# Side-chain swaps in a nanobody against a BrnT family toxin

The target is a BrnT family toxin from Alphaproteobacteria.

Target sequence: MLEWDENKSRKCLEDQGFDFSIAYDFDFTTAVIFTDDRKDYGEIRYKAFNMIGIVLYNVVFTRRGENIRIISIRRVHKKEGKHYGF

Starting nanobody, numbered sequentially along the chain: QVQLQESGGGLVQAGGSLRLSCAAAGRTDSIQSMGWFRQAPGKEREFVGTMYRRSGSTYYADSVKGRFIISRDNAKNTVYLQMNSLKPEDTAVYYCAAVVPPRGSPRREFYWGQGTQVTVSS

Computed backbone of the complex, before any changes:
């Protein structure tokens, strides 16, 4: 299941025009995923790239038991997407 | 595997409004997003806007932002395009499109309707 900080989700909606609920449309099983080796206190973070429709997204997330916790989401420019094979 | 049927096109005066419909049939549970493209005479088909199946979130081309609104009726597998403040530059054939990613693959398949003409007179 997905979880997130509602204040961050609301800020994303204000800044980018979508909230974190778009992660329900994001396919983690076919995403290109990297671990973030920069250590934050207490948890491993992942950066995932995949398309939703015709738009490329970067989803930063961590695992919380059975849940995926969404930390941030952004749209990815075509130039950057080429770097990840998109 | 997915069939799309547009309706609602027609002739409208500049500044007017029109609502397009796109009904989906077939393997509709495989659709990730549904949306709209348009093609004016002598131009390439261009993106207008889309709606994501699960979240209902929308994304629009800059040229239509604030004027066009995508909505849906999930019981009917139908998306709508409400077009407001229409301009002659909006004149085009409007195509409904559905994006279906293959199971377990990032590859995308597009399904298209036959298109519906929208003509905006000055």
């Amino acid at each position: 299941m997905l979880e997130w900080d509602e204040n961050k989700s609301r800020k994303c909606l204000e800044d980018q025009g979508f909230d974190f609920s778009i992660a329900y449309d994001f396919d983690f099983t076919t995403a290109v995923i990297f671990t973030d080796d920069r250590k934050d206190y207490g948890e491993i973070r992942y950066k995932a790239f995949n398309m939703i429709g015709i738009v490329l997204y970067n989803v930063v997330f961590t695992r919380r038991g059975e849940n995926i916790r969404i930390i941030s989401i952004r749209r990815v420019h075509k130039k950057e997407g080429k770097h990840y094979g998109f | 595997q997915v069939q799309l049927q547009e309706s609602g096109g027609g002739l409208v005066q500049a500044g007017g409004s029109l609502r397009l419909s796109c009904a989906a049939a077939g393997r509709t549970d495989s659709i990730q997003s549904m949306g709209w493209f348009r093609q004016a005479p002598g131009k390439e088909r261009e993106f207008v806007g889309t709606m994501y199946r699960r979240s209902g979130s929308t994304y629009y081309a800059d040229s239509v932002k604030g004027r066009f609104i995508i909505s849906r009726d999930n019981a009917k597998n139908t998306v709508y395009l409400q077009m407001n403040s229409l301009k002659p530059e909006d004149t085009a054939v409007y195509y409904c499109a559905a994006v279906v990613p293959p199971r377990g693959s990032p590859r995308r398949e597009f399904y298209w309707g036959q298109g519906t003409q929208v003509t905006v007179s000055s």

All structures and binding effects here are computed, not measured.

## Step 1: Q32M and S33G

Together, Q32M and S33G sharply reduce predicted binding relative to the reference, the best design so far, which here is the starting nanobody. In CDR1, Q32 hydrogen-bonds to the backbone of target D25 and G53 and rests against target I52, while S33 only grazes G53. Methionine cannot replace those hydrogen bonds, and glycine may loosen the loop. The variant has no reliable docked position, and both swaps are dropped.

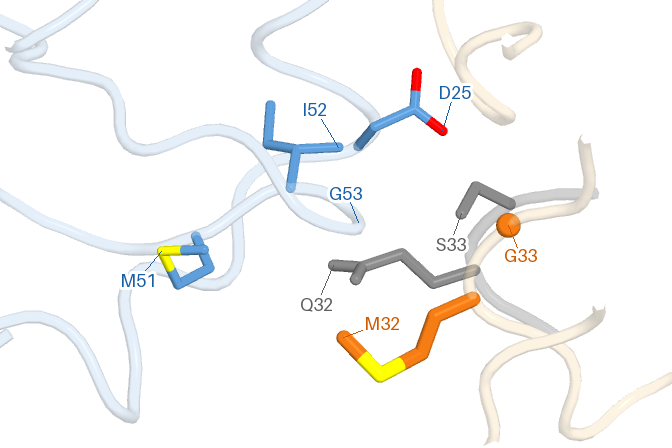
Q32M and S33G overlaid on the reference pose near target D25, I52 and G53, with old side chains gray, new ones orange and target residues blue. Throughout, dashed lines are the polar contacts of just the one model drawn; some don't hold up in repeat predictions, and the text doesn't count them.

## Step 2: R108E and F110Y

With R108E and F110Y in CDR3, predicted binding is greatly reduced. R108 lies against target M51 and donates a hydrogen bond to the G53 backbone, and F110 touches target I54. Glutamate reverses the charge and cannot donate that bond, a plausible reason why the complex becomes uncertain, though the tyrosine may contribute.

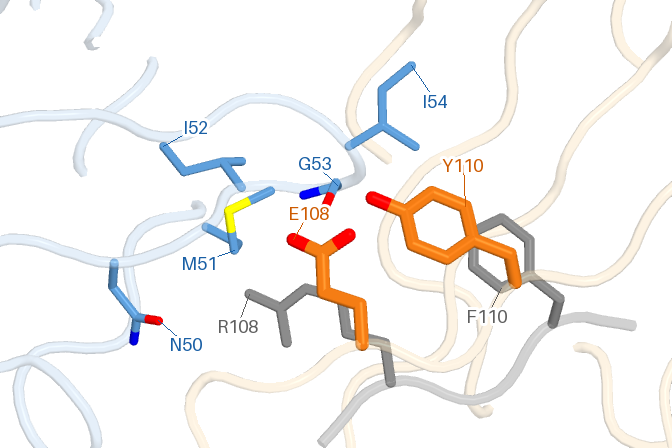
R108E and F110Y beside target M51, G53 and I54.

## Step 3: R54K and S55G

The CDR2 swaps R54K and S55G cause a large reduction in predicted binding. Both original residues hydrogen-bond to D25, on a target helix, through their backbones, and S55 also uses its hydroxyl. R54 leans on target Y24 and D25, and S55 on S21 and I22. Glycine removes the hydroxyl and adds flexibility, which may explain the lack of a dependable pose, but lysine's part is unknown.

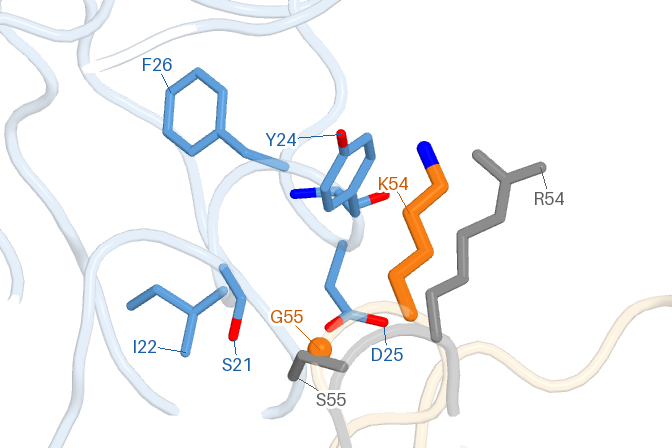
R54K and S55G overlaid on the reference pose near target S21, I22, Y24 and D25.

## Step 4: Q32N and R107S

Predicted binding is reduced by Q32N with R107S. Asparagine keeps glutamine's amide but is one carbon shorter. It still bonds to the target's G53 backbone, yet loses the D25 backbone bond and the contact with I52. CDR3 position 107 makes no lasting target contact in either form, so the shorter reach at 32 is the likelier cause.

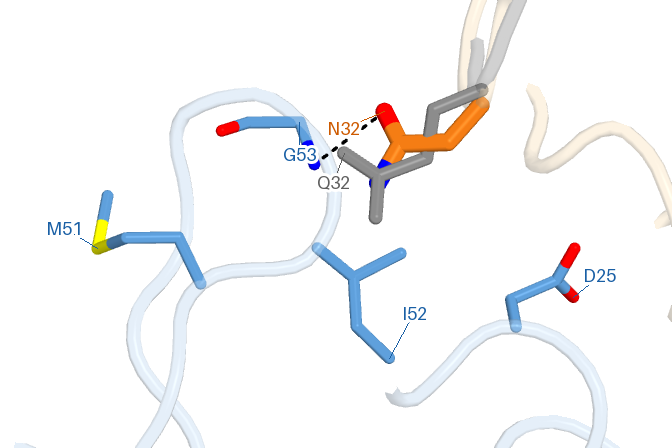
Q32N among target D25, M51, I52 and G53.

## Step 5: S57I and V99T

Predicted binding is improved with S57I and V99T, and this variant becomes the reference. In CDR2, S57 only brushes target S21 and I22, whereas isoleucine settles against F18 and I22, a hydrophobic patch suited to a branched, nonpolar side chain. Binder S55 meanwhile loses its contacts with S21 and I22. In CDR3, T99 sits against target G53 as valine did. The new hydrophobic contact is an appealing explanation, though neither swap is tested alone.

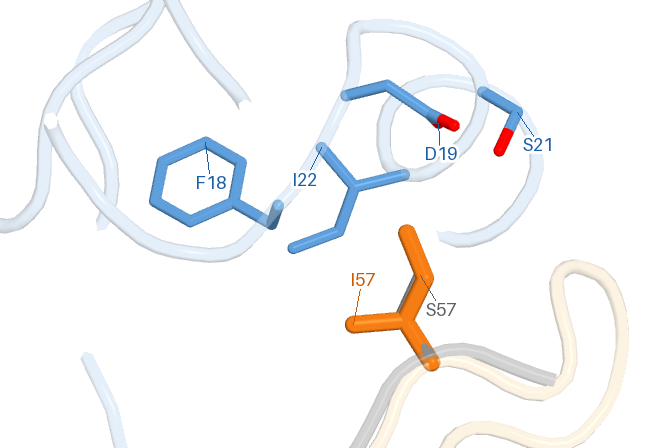
S57I beside target F18, S21 and I22.

## Step 6: Y52W and R53I

Pairing Y52W with R53I in CDR2 strongly reduces predicted binding. Binder Y52 nestles among target I22, D25, I52 and Y57, and hydrogen-bonds to Y57. Binder R53 bonds to D25 through its backbone. Tryptophan is bulkier and lacks tyrosine's hydroxyl, while isoleucine could strain the loop. Either might be why the variant cannot be placed with confidence.

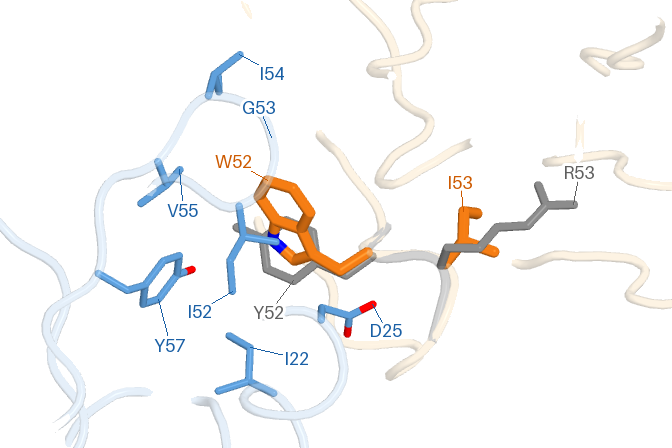
Y52W and R53I overlaid on the reference pose near target I22, D25, I52 and Y57.

## Step 7: S33D and R54L

S33D and R54L improve predicted binding, and both carry into the new reference. The contacts hardly change. Binder L54 lies against target Y24 and D25 and keeps the backbone hydrogen bond to D25, while D33 skims target G53 just as serine did. Leucine is a reasonable partner for the Y24 ring, but the contacts do not reveal where the gain comes from.

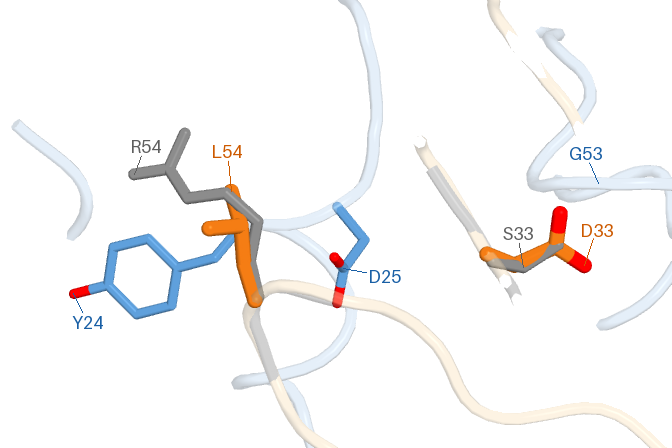
R54L and S33D with target Y24, D25 and G53.

## Step 8: D33I and T99Y

A steep reduction in predicted binding follows D33I and T99Y. Both binder positions face G53 in a target loop, D33 loosely and T99 more closely. Tyrosine may be too large for a spot that accommodates valine and threonine, and isoleucine removes the charge at 33. No trustworthy pose emerges to separate these possibilities.

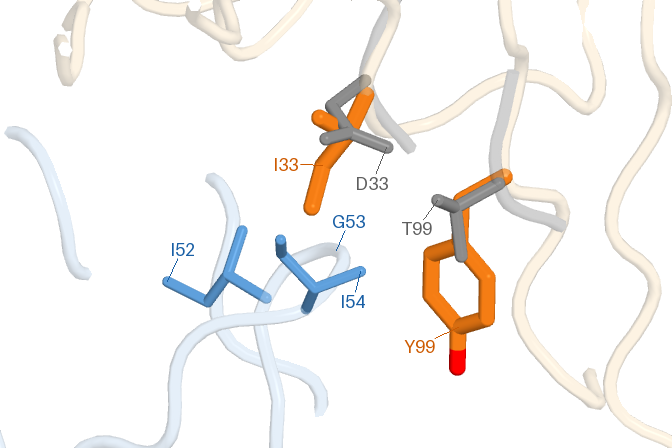
D33I and T99Y overlaid on the reference pose near target I52, G53 and I54.

## Step 9: Y52V and R53W

Y52V with R53W leaves predicted binding much reduced, with no well-defined complex. Valine is probably too short to span target I22, D25, I52 and Y57, and its side chain cannot hydrogen-bond to Y57. Both a larger and a smaller residue at binder 52 have now fared badly, suggesting a close fit for tyrosine. Each came with a change at 53, however, which could disturb that residue's backbone bond to target D25.

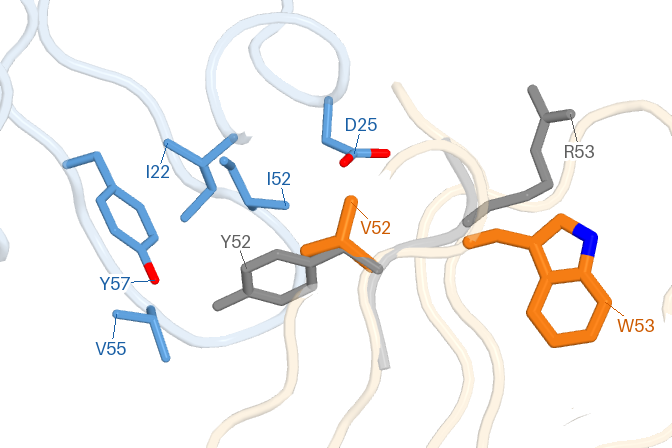
Y52V and R53W overlaid on the reference pose near target I22, D25, I52 and Y57.

## Step 10: Q32N

On its own, Q32N reduces predicted binding severely. In this reference, binder Q32 bonds to the backbone of target D25, M51 and G53 and touches I52, linking the helix to the strand and loop nearby. With asparagine, the docking becomes uncertain. As step 4 suggests, the amide seems to need glutamine's full length to bridge the gap.

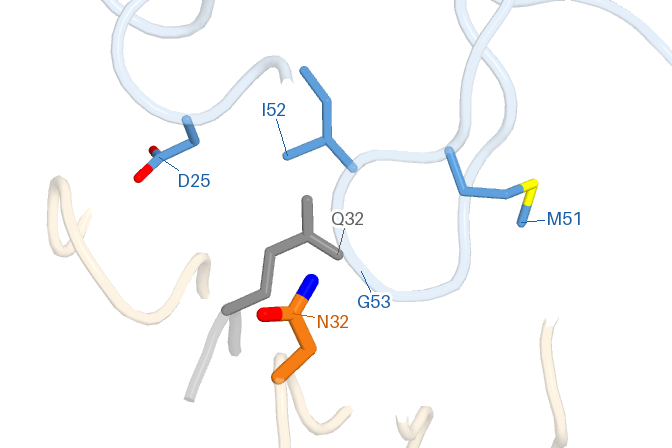
Q32N with target D25, M51, I52 and G53.

## Step 11: F110D

Predicted binding is improved by F110D, which joins the reference. This is surprising, because the CDR3 phenylalanine rests on target I54 and aspartate makes no persistent target contact. The contacts do not explain the gain. An effect on the shape or charge of CDR3 is possible, but that is conjecture.

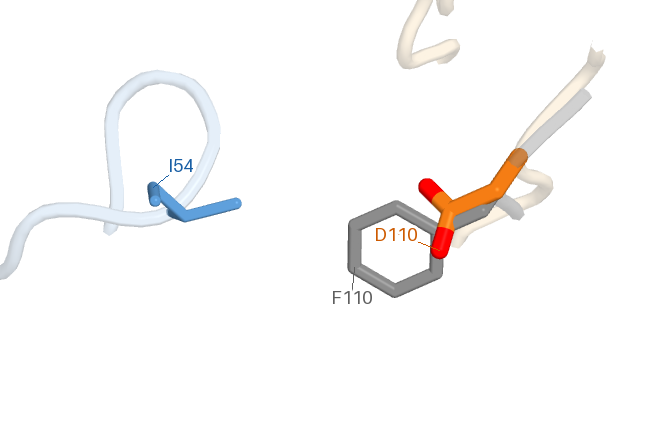
F110D near target I54.

## Step 12: D33Y

D33Y brings a large reduction in predicted binding and leaves the pose unresolved. Binder D33 has only a glancing contact with target G53, so little direct interaction is lost. The ring could crowd the interface, or aspartate could be helping to shape the binder's own loops.

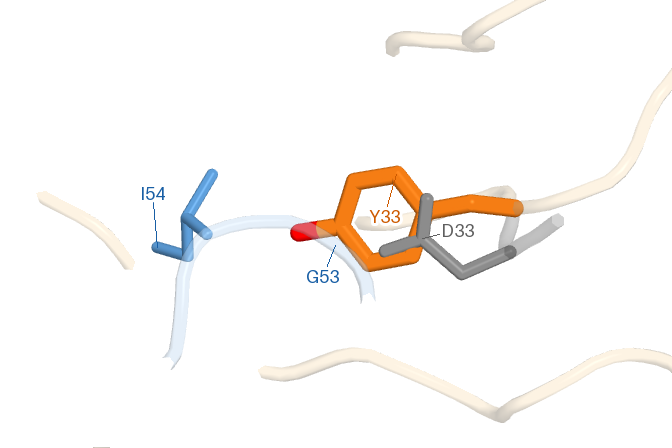
D33Y near target G53 and I54.

## Step 13: L54F and Y59L

The CDR2 pair L54F and Y59L reduces predicted binding. F54 keeps leucine's contacts with target Y24 and D25, including the backbone hydrogen bond. The visible change is at binder 59, where tyrosine lies against the target's strand residues V55 and R75 and leucine hardly reaches them. That points to the lost ring, without ruling out a cost from F54.

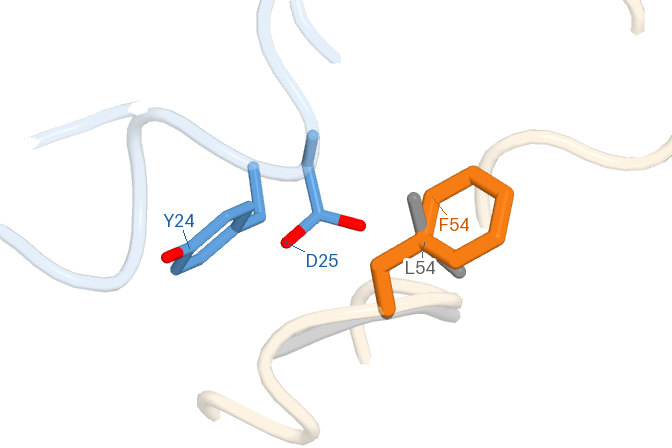
L54F beside target Y24 and D25.

## Step 14: R103K

Predicted binding is essentially unchanged by R103K, so the reference keeps arginine. In CDR3, R103 forms a salt bridge with D27 in a target loop, whereas lysine makes only faint contact. The bridge may add little, or the retained positive charge may be enough.

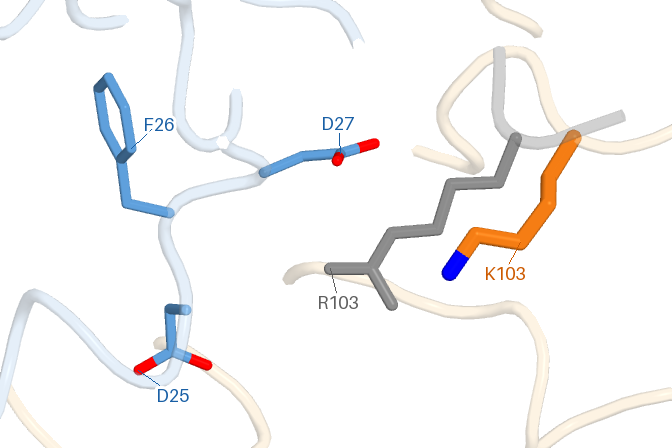
R103K near target D25, F26 and D27.

## Step 15: Y59D and R103K

Combining Y59D with R103K reduces predicted binding drastically, and no credible pose remains. Since R103K alone is neutral, Y59D is the likely cause. Aspartate might look like a partner for target R75, but it is short and offers little nonpolar surface to V55. Tyrosine can lie against both.

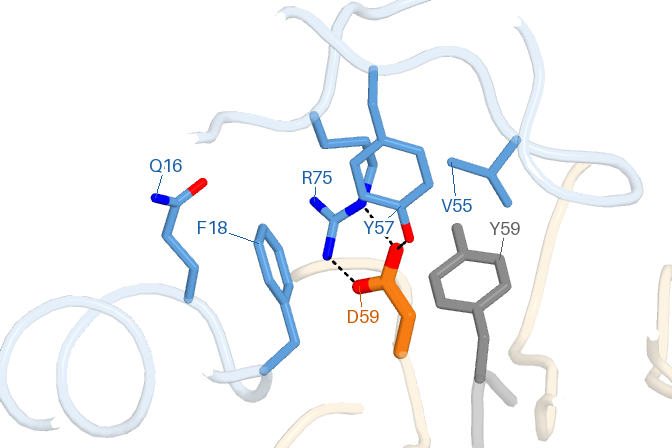
Y59D near target V55, Y57 and R75.

## Step 16: S55R and I57T

Under S55R and I57T, predicted binding is heavily reduced. Binder S55 grips target D25 with both backbone and hydroxyl, and binder I57 covers F18 and I22. Arginine complements D25 in charge but may not fit where serine sits, and threonine puts a polar group against the hydrophobic patch. The variant finds no convincing placement, and either swap could be responsible.

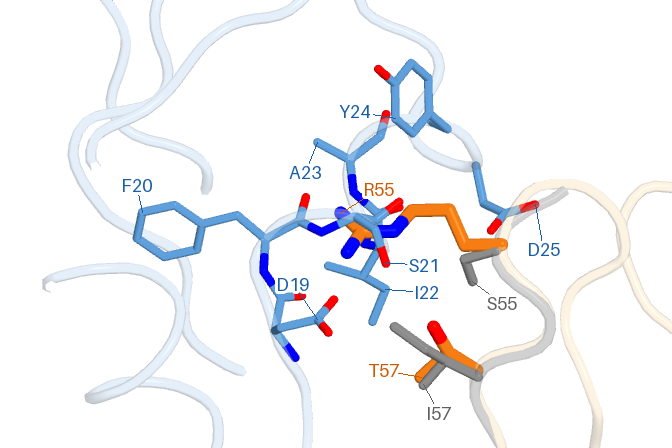
S55R and I57T overlaid on the reference pose near target S21, I22 and D25.

## Step 17: D33S

Restoring the original serine with D33S greatly reduces predicted binding and leaves the docking in doubt. The slight contact between binder D33 and target G53 cannot explain this. Serine is small, so crowding is no general explanation at this position. Earlier references tolerated serine, which suggests that the need for aspartate depends on later swaps such as R54L or F110D.

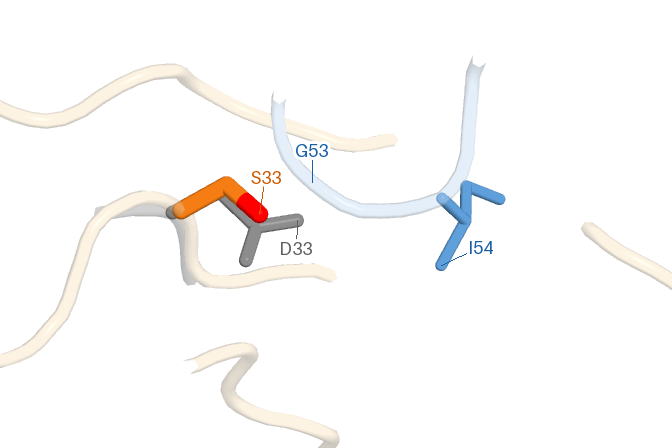
D33S near target G53 and I54.

## Step 18: Y59L

Taken alone, Y59L reduces predicted binding. Leucine only skirts target V55, Y57 and R75, where the binder's tyrosine sits firmly against V55 and R75. This swap could therefore account for the loss in step 13. Leucine costs less than aspartate appears to, consistent with a surface that favors nonpolar contact and is best covered by a broad ring.

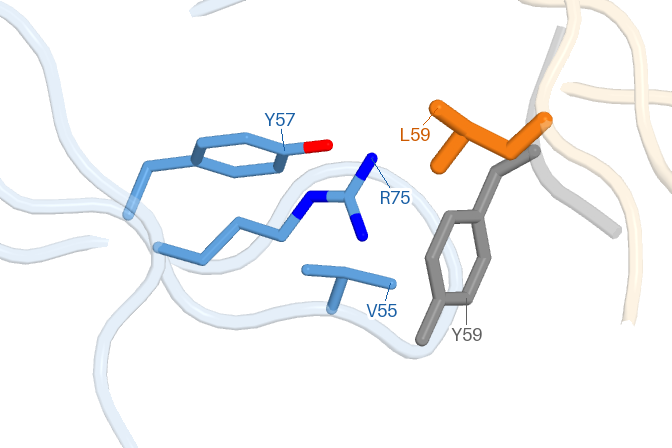
Y59L beside target V55, Y57 and R75.

## Step 19: S55N and I57Q

S55N and I57Q reduce predicted binding by a wide margin, with no settled pose. Asparagine can form hydrogen bonds, but may not reproduce serine's compact fit against target D25. Glutamine brings a polar amide to target F18 and I22. As in step 16, the two effects cannot be separated.

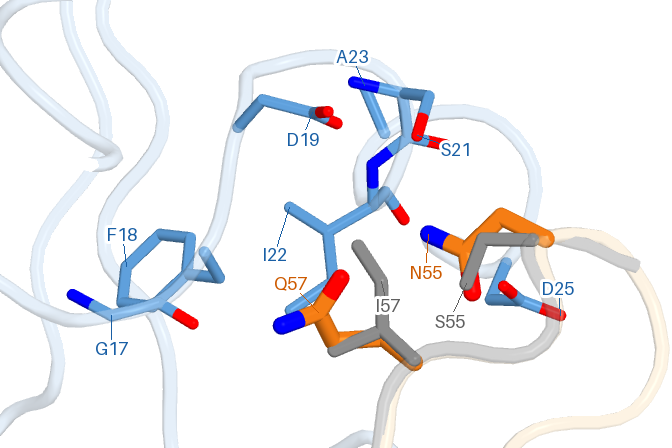
S55N and I57Q overlaid on the reference pose near target F18, S21, I22 and D25.

## The resulting nanobody

The best design is the reference from step 11, carrying S33D, R54L, S57I, V99T and F110D. Its predicted binding is greatly improved over the start, and its interface is modelled with confidence.

Final sequence: QVQLQESGGGLVQAGGSLRLSCAAAGRTDSIQDMGWFRQAPGKEREFVGTMYRLSGITYYADSVKGRFIISRDNAKNTVYLQMNSLKPEDTAVYYCAATVPPRGSPRREDYWGQGTQVTVSS

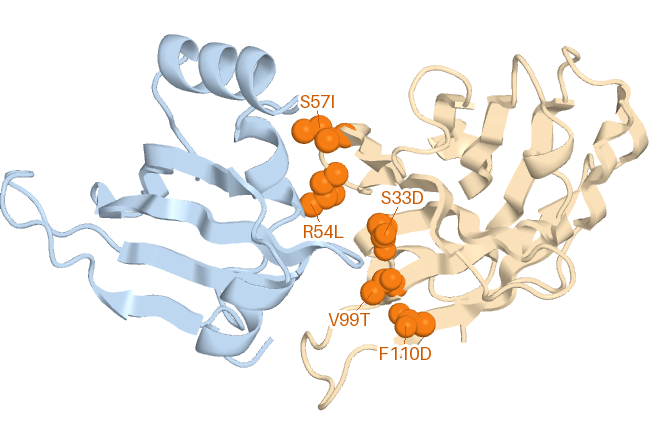
The final complex, with the target pale blue, the binder pale orange and side chains that differ from the start as orange spheres.

## What this target wants from a binder

The predictions favor hydrogen bonds centered on target D25, supplied by the backbone of binder residues 53 to 55 and a small hydroxyl at 55. A full-length glutamine at binder 32 links the backbones of target D25 and G53.

Around this polar core, they favor well-fitted rings and nonpolar side chains. Binder Y52 fills the space among target I22, I52 and Y57, and binder Y59 covers V55 and R75. Binder I57 meets target F18 and I22, and binder L54 meets Y24. Support is firmest for Y59, since the others change only in pairs.

At the target's G53 and I54 loop, the favored design has a small residue at binder 99, the R108 hydrogen bond, and framework F37 and F47 against I54. Aspartate is preferred at binder 33 and 110, for reasons the contacts do not show. Arginine or lysine serves at 103, near target D27.

The predictions argue against shortening Q32, removing the ring at 59 or replacing D33 in this design. More tentatively, they disfavor changing Y52, S55 or R108, adding bulk at 99, and placing polar side chains at 57.